# A nanobody against a Microbulbifer Tse2 domain protein

A tryptophan, with its broad aromatic ring, sits on one of the strands of our target, a Tse2 ADP-ribosyltransferase toxin domain-containing protein from Microbulbifer. The binder is a 120-residue nanobody (VHH). Every structure and binding effect described here is computed rather than measured.

Target sequence: MSGNELYITYEELLKLEGFSSSSTGMIQAQGIDTMYLDDIQVIIANAKGVQALDREAINKLPLTGWVCRFPASMHPPHGLKLVRTDDHHFTIAPTRNMSLRKFETLVKELTVSAITIFKKQGRAV

Starting nanobody: QVQLQESGGGLVQPGGSLRLSCAASGSVSDVARSGWYRQTPGNQRELVATILVFGVIKYADSLKGRFTISRENAENTVYLQMNSLKPEDTAIYYCKYTISVGEEEYEDYWGQGTQVTVSS

A model of the two together, with the target as the first chain:
């Protein structure tokens, strides 16, 4: 009935910063597909993007690091969509091909609106 | 305990510039976000600019392009560069730090405020 709160880790956000400075086009190895249209890097709308996790998945993640928490009824800004990839994993994906810079901007706007930004503790080594 | 020390306010002519500073001291760690708010008499504090631990920045839409937020992590200081100041920018400017003190737990700290007056 009610949806789950969603969590995006800092490590997922770092993927976007690497993309925006890269000229290689090897972004597919990071789970996001792009192409060049003229001199502009374009993200392909194929349901890949920035991973989001529900409570169960984030609790099992051993990583120590910063996390953005969003309400259960999160609505991404216009141009982004939420795609369920399995029971506990989601992807914030472009609704259509767009420049990678625009995609990054939309994702950053989403993270600014997070309910909570907190530092998650992983397991002791 | 965290203490915030604001500085840089004052009287300036329209079109002028000011740089506000907010230095945090004490047990400063795990700062999730920091930023600036402003308040005029009879109104609620409104966001001016915020910067997340990730470096992501949000400005109030009406101030975009005139104000720039930045931070110096080594000194726990956040800055607000204000350019092309207008009389409507006259307000008390407050800095705010939000510190993560546990999973989904945080503490907010506010400065005492610094007055910015743009002559009319």
């Amino acid at each position: 009935m009610s949806g789950n709160e969603l969590y995006i880790t800092y490590e997922e956000l770092l993927k976007l910063e690497g993309f925006s400075s890269s000229s290689t086009g090897m972004i597919q190895a990071q789970g996001i597909d792009t192409m060049y249209l003229d001199d502009i890097q374009v993200i392909i709308a194929n349901a890949k993007g920035v991973q989001a996790l529900d409570r169960e998945a984030i609790n099992k993640l051993p990583l120590t690091g910063w996390v953005c928490r969003f309400p259960a009824s999160m609505h991404p800004p216009h141009g982004l969509k939420l795609v369920r990839t399995d029971d506990h994993h989601f992807t914030i994906a472009p609704t259509r091909n767009m420049s990678l810079r625009k995609f990054e901007t939309l994702v950053k706007e989403l993270t600014v609106s997070a309910i909570t930004i907190f530092k998650k503790q992983g397991r002791a080594v | 305990q965290v203490q915030l020390q604001e500085s840089g306010g004052g009287l300036v002519q329209p079109g002028g510039s000011l740089r506000l500073s907010c230095a945090a001291s004490g047990s400063v760690s795990d700062v999730a976000r920091s930023g600036w708010y402003r308040q005029t008499p009879g109104n609620q504090r409104e966001l001016v600019a915020t910067i997340l631990v990730f470096g992501v920045i949000k400005y109030a839409d009406s101030l975009k392009g005139r104000f720039t937020i930045s931070r110096e992590n080594a000194e726990n200081t956040v800055y607000l560069q204000m350019n092309s100041l207008k009389p409507e920018d006259t307000a008390i400017y407050y800095c705010k730090y939000t510190i993560s003190v546990g999973e989904e737990e945080y503490e907010d700290y506010w400065g005492q405020g610094t007055q910015v007056t743009v002559s009319s």

Numbering runs sequentially along each chain, without an antibody scheme. Each design adds one nanobody mutation to the parent sequence, meaning the best so far, and is compared with it. At the outset, the model cannot place the nanobody on the target with confidence.

## Design 1: D30Y

Grafting D30Y onto CDR1 of the parent sequence is predicted to loosen its grip on the target. A small, negative side chain becomes a large, neutral aromatic one. Neither version docks reliably, so there are no contacts to explain the drop, and the aspartate stays.

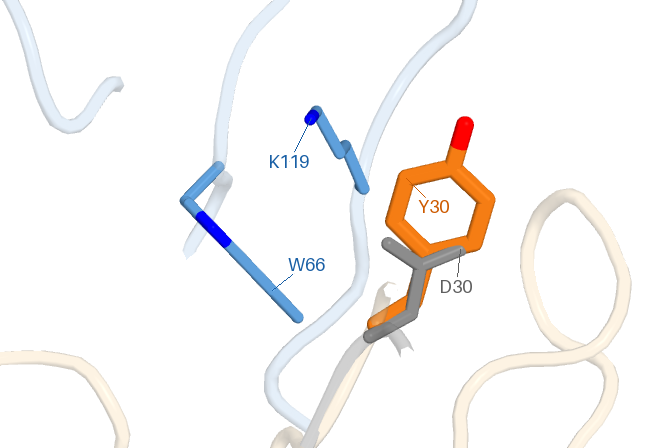
Nanobody mutation D30Y with target W66 and K119, showing the old side chain in gray, the new one in orange and target residues in blue. In every panel, a dashed line is a polar contact in that particular model; some don't hold up in repeat predictions, and the text doesn't count them.

## Design 2: V56T

The modelled interaction between the target and the V56T variant is essentially unaffected. This CDR2 mutation keeps the branched shape of valine while trading a methyl for a hydroxyl. The placement is uncertain before and after, and the parent sequence keeps its valine.

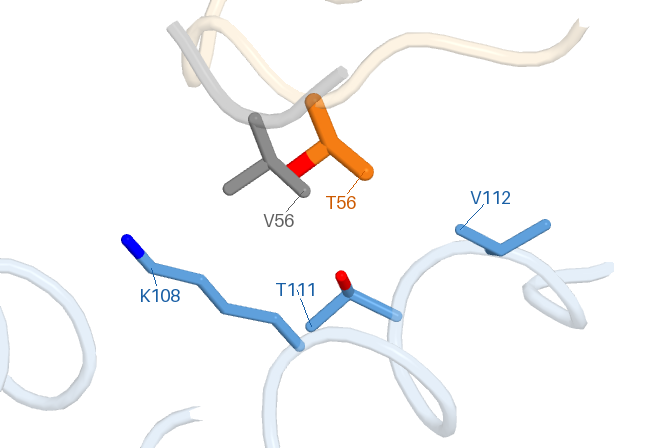
V56T with target residues K108, T111 and V112.

## Design 3: L52N

The computed verdict on L52N, also in CDR2, is improved binding. Where the leucine version has no settled position, the asparagine version docks, with nanobody N52 hydrogen bonding to T111 on a target helix and resting against I117 on a target strand. An amide can meet a polar partner as leucine cannot, which plausibly helps fix the orientation. L52N joins the parent sequence.

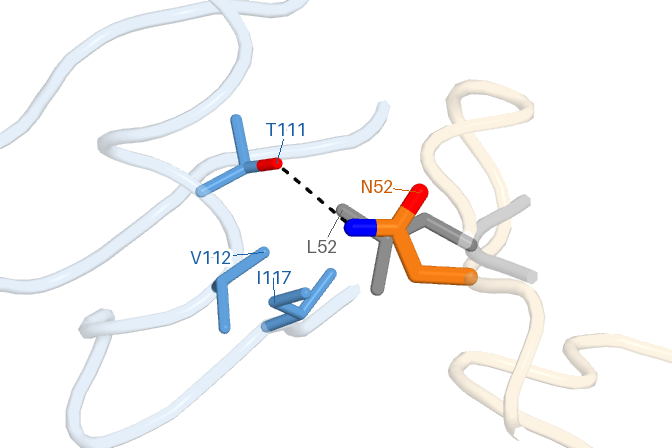
L52N with target residues T111, V112 and I117.

## Design 4: N52H

Versus the parent sequence, the N52H variant is predicted to be the weaker binder. Histidine still hydrogen bonds to target T111 and still touches target I117, so the contacts alone do not account for the loss. Perhaps the ring fits less comfortably than the smaller amide. We keep N52.

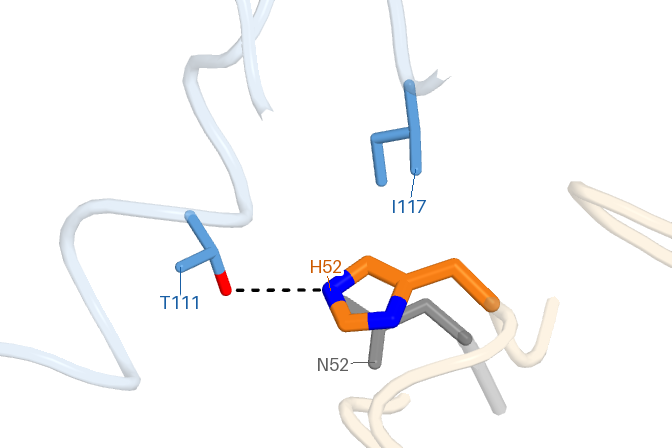
N52H with target residues T111 and I117.

## Design 5: V53F

Predicted affinity following V53F, with the parent sequence as reference, falls sharply. This CDR2 valine lies against the target's tryptophan, W66, and with phenylalanine in its place the complex no longer has a dependable arrangement. Both side chains are hydrophobic, so I suspect size or shape is the trouble. The valine remains.

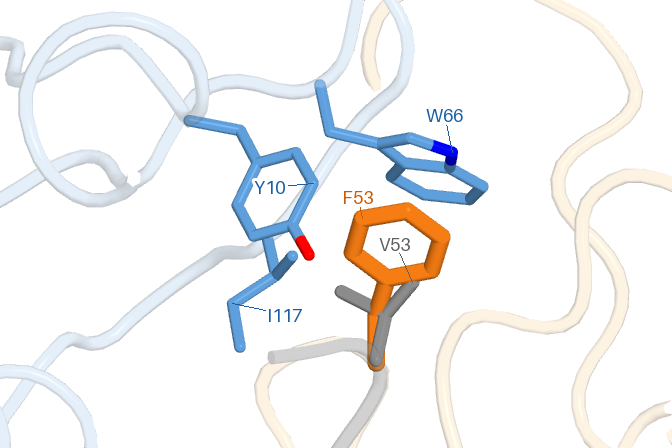
V53F with target residues Y10, W66 and I117.

## Design 6: S100V

Taken alone, the S100V variant is expected to bind much less tightly than the parent sequence. Serine in this CDR3 position touches target W66 and hydrogen bonds to the backbone of target K119. With valine, the docking becomes uncertain. A branched, nonpolar group is probably a poor neighbor for a strand's polar backbone, and the mutation is dropped.

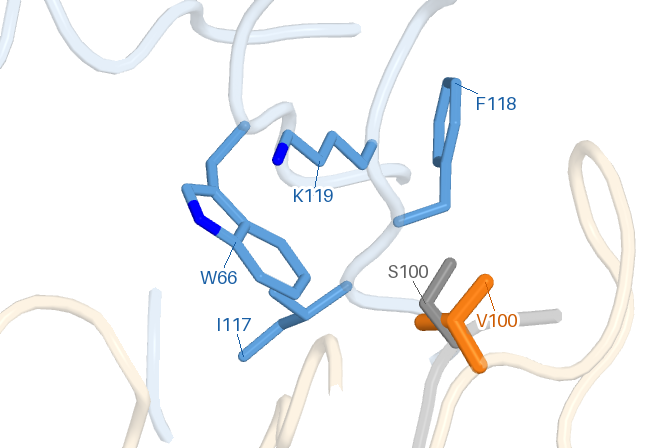
S100V with target residues W66, I117, F118 and K119.

## Design 7: D30S

Putting D30S into the parent sequence weakens its predicted hold on the target. Now that the parent docks, we can see nanobody D30 contacting target W66 and K119 and forming a salt bridge with the lysine. Serine is polar but uncharged, and its variant finds no reliable position. Tyrosine also fared worse here, so the negative charge seems to matter, and D30 is retained.

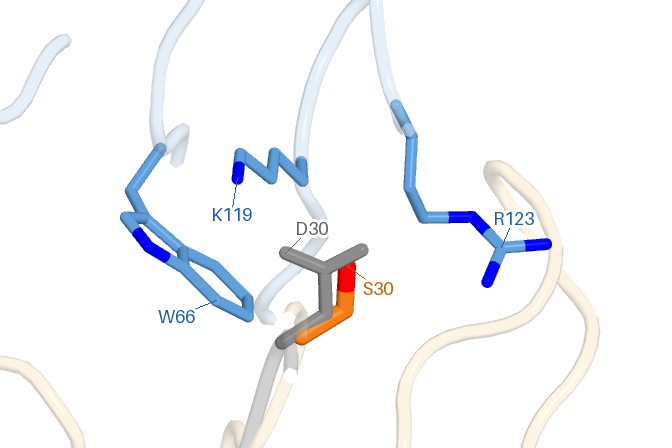
D30S with target residues W66, K119 and R123.

## Design 8: A32K

The computed interaction between the target and the A32K variant suffers. Like the CDR1 alanine it replaces, lysine lies against target W66 and I117, but contacts shift in CDR3. Nanobody S100 loses its hydrogen bond to the target K119 backbone, and the salt bridge with target R55 passes from nanobody E104 to E103. The longer side chain may be nudging the interface out of alignment. Alanine stays.

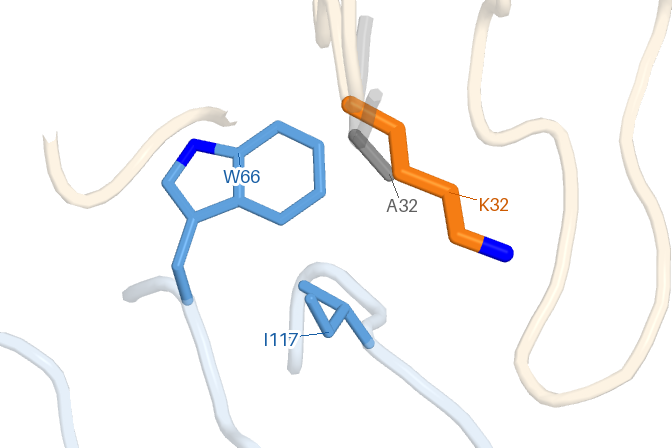
A32K with target residues W66 and I117.

## Design 9: S100Y

For S100Y, the prediction is reduced binding. The serine's contact with target W66 and its bond to the target K119 backbone give way to an unsettled complex. Tyrosine has a hydroxyl too, but at the far end of a bulky ring. Taken with the valine result, this suggests a need for something both small and polar, though bulk alone cannot explain why valine fares worse. S100 is kept.

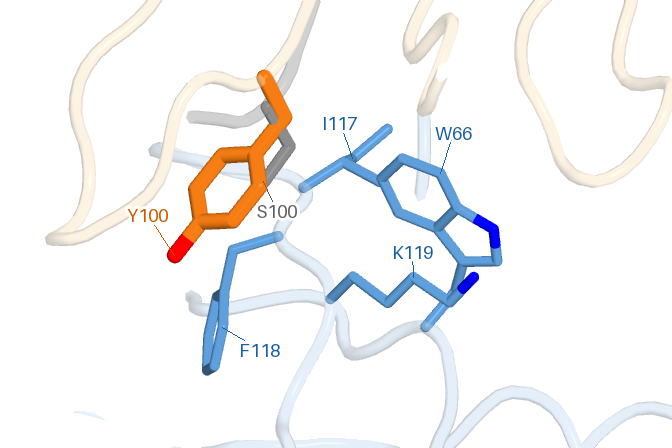
S100Y with target residues W66, I117, F118 and K119.

## Design 10: Y106G

Against the parent sequence, the Y106G variant comes out as the stronger binder in the model. Neither residue at this CDR3 position makes persistent contact with the target, so the interface offers no direct explanation. Removing the ring and freeing the backbone might help the loop settle, but that is conjecture. Y106G is carried forward alongside L52N.

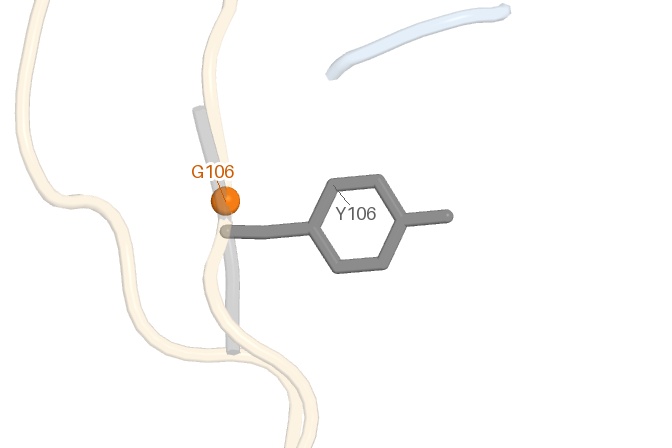
Y106G, with no target residue close enough to be drawn.

## Design 11: E104Y

Computed affinity after E104Y stays about level with that of the parent sequence. The CDR3 glutamate forms salt bridges with target R55 and R69, hydrogen bonds to target Y7, and leans on the target's Y7, R69 and F118, but it also sits near the like charge of target E5. Tyrosine keeps the contacts with Y7 and F118 and hydrogen bonds to target N59 instead. Losing the salt bridges may be offset by the new bond and the relief of repulsion. With no clear gain, E104 stays.

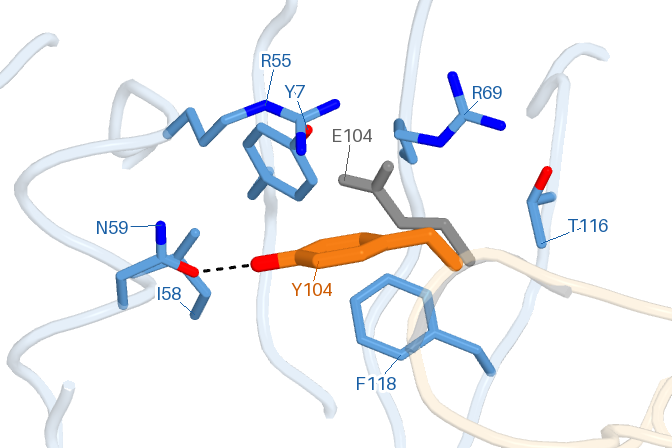
E104Y with target residues including Y7, R55, N59, R69 and F118.

## Design 12: A32L

On its own, A32L is predicted to leave the nanobody bound far less tightly than the parent sequence. Leucine meets target W66 and I117 just as alanine does, and again CDR3 shifts. Nanobody E103 gains a salt bridge with target R55, nanobody S100 loses touch with target F118, and nanobody E104 leaves both its bond to target Y7 and its unfavorable neighbor, target E5. Since charged and hydrophobic replacements both lose ground, I infer that there is little room here. We keep A32.

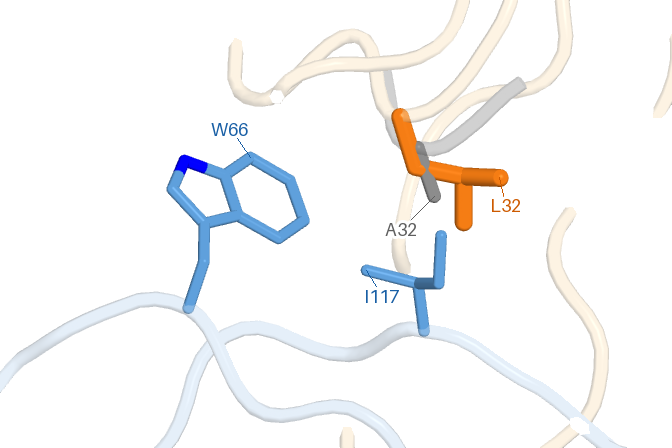
A32L with target residues W66 and I117.

## Design 13: V53Y

Introducing V53Y into the parent sequence greatly loosens its modelled grip. Tyrosine keeps the valine's contact with target W66 and also reaches target Y10, but the adjacent nanobody F54 comes off W66. Nanobody E104 also moves away from target Y7 and E5. As with phenylalanine, a ring at position 53 appears too large, in this case costing its neighbor a contact. V53 is retained.

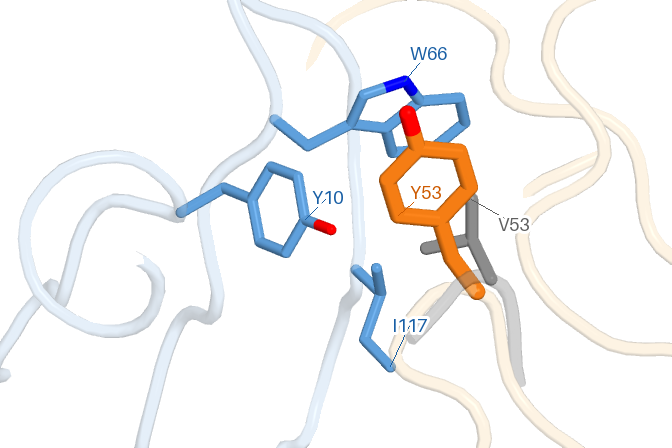
V53Y with target residues Y10, W66 and I117.

## Design 14: V56G

The predicted interaction between the target and the V56G variant benefits. Valine rests on target K108, whereas glycine only grazes K108, T111 and V112 on that helix. The gains come nearby, where nanobody N52 adds a hydrogen bond to the target T111 backbone and nanobody F54 reaches target T9 and V67. Meanwhile, nanobody E104 parts from target Y7 and E5. Removing the side chain seems to let CDR2 seat more closely, which the similarly sized threonine would not have allowed. V56G enters the parent sequence.

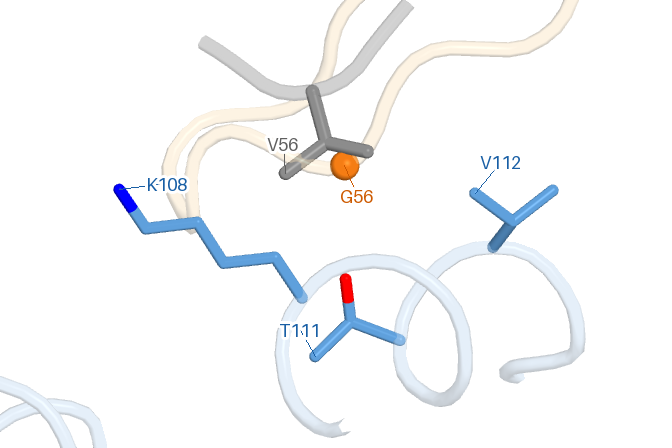
V56G with target residues K108, T111 and V112.

## Design 15: F54W

The model's verdict on F54W is much reduced binding. This CDR2 phenylalanine nestles among the target's helical Y10, L13 and T111 and its strand residues T9, W66, V67, C68 and I117. Tryptophan keeps all of these except T9, but nanobody N52 loses its bond to the target T111 backbone. The largely hydrophobic pocket probably suits a single ring, with the larger indole lifting the loop. F54 stays.

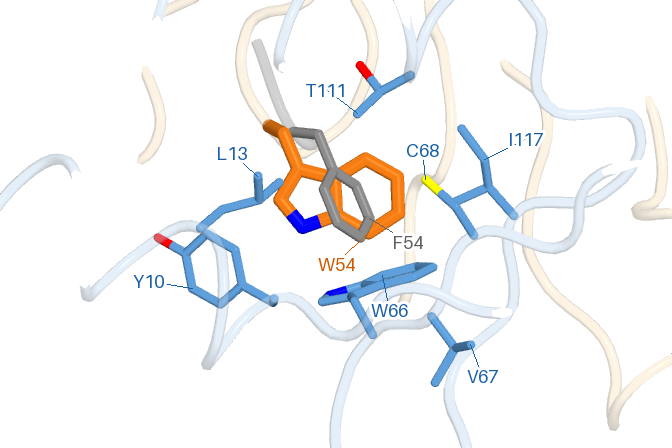
F54W with target residues including Y10, L13, W66, T111 and I117.

## Design 16: G56T

Compared with the parent sequence, the G56T variant is predicted to be by far the weaker binder. Where glycine only skims the helix, threonine hydrogen bonds to target T111 and presses on target V112. Yet the contacts that arrived with glycine disappear: nanobody N52 to the target T111 backbone, and nanobody F54 to target T9 and V67. Threonine apparently props the loop away much as valine does, which fits their earlier tie. Glycine is kept.

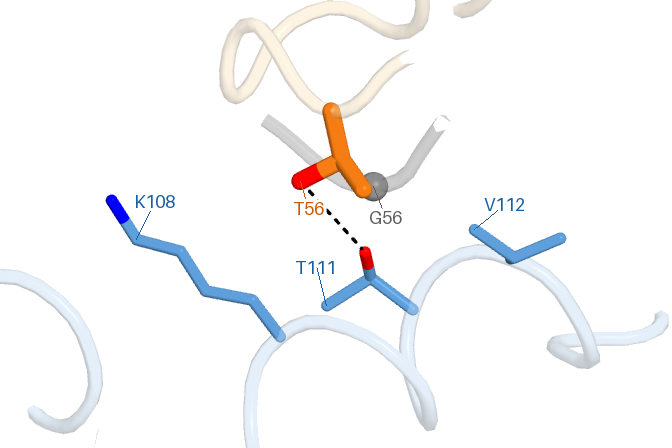
G56T with target residues K108, T111 and V112.

## Design 17: G55T

Expected affinity following G55T decreases relative to the parent sequence. This CDR2 glycine just brushes target K108. Threonine makes a hydrogen bond to that lysine, but nanobody F54 loses its contact with target T9. The new bond may not repay the disturbance to a loop that relies on glycine's small size or backbone freedom. G55 remains.

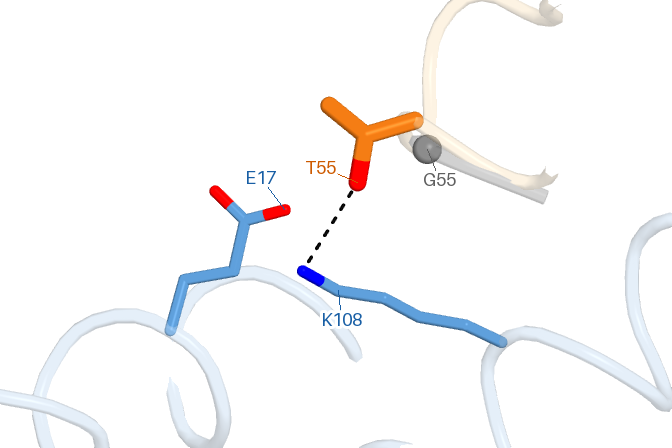
G55T with target residues E17 and K108.

## What this target wants from a binder

The best design overall is design 14, which carries L52N, Y106G and V56G. Its predicted binding is far better than that of the starting nanobody, and its interface is modelled with confidence.

Final nanobody: QVQLQESGGGLVQPGGSLRLSCAASGSVSDVARSGWYRQTPGNQRELVATINVFGGIKYADSLKGRFTISRENAENTVYLQMNSLKPEDTAIYYCKYTISVGEEEGEDYWGQGTQVTVSS

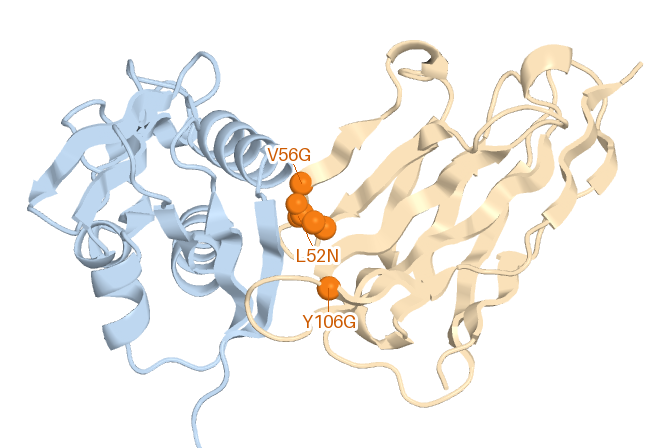
The whole final complex, with the target in pale blue, the nanobody in pale orange and the side chains that differ from the start as orange spheres.

The predictions favor an interface built around target W66 and I117, with nanobody F54 in the pocket between the strands and helices. In CDR2, they favor a compact amide at 52 to bond with target T111, a small hydrophobic residue at 53, phenylalanine at 54, and glycine at 55 and 56. In CDR1, they favor aspartate at 30 to pair with target K119 and alanine at 32. In CDR3, serine at 100 suits the target K119 backbone, glycine at 106 helps for reasons the contacts do not reveal, and 104 accepts glutamate or tyrosine.

Other nanobody residues contribute but are untested by mutation. R33 bonds to the target A114 backbone and touches target I117, K58 lies on target V112, and E103 lies on target F118.

What the predictions mainly discourage is added bulk at nanobody positions 32, 52 through 56 and 100, along with loss of the charge at 30. On this surface, a new contact tends not to pay if it disturbs the way F54 and N52 sit against the target.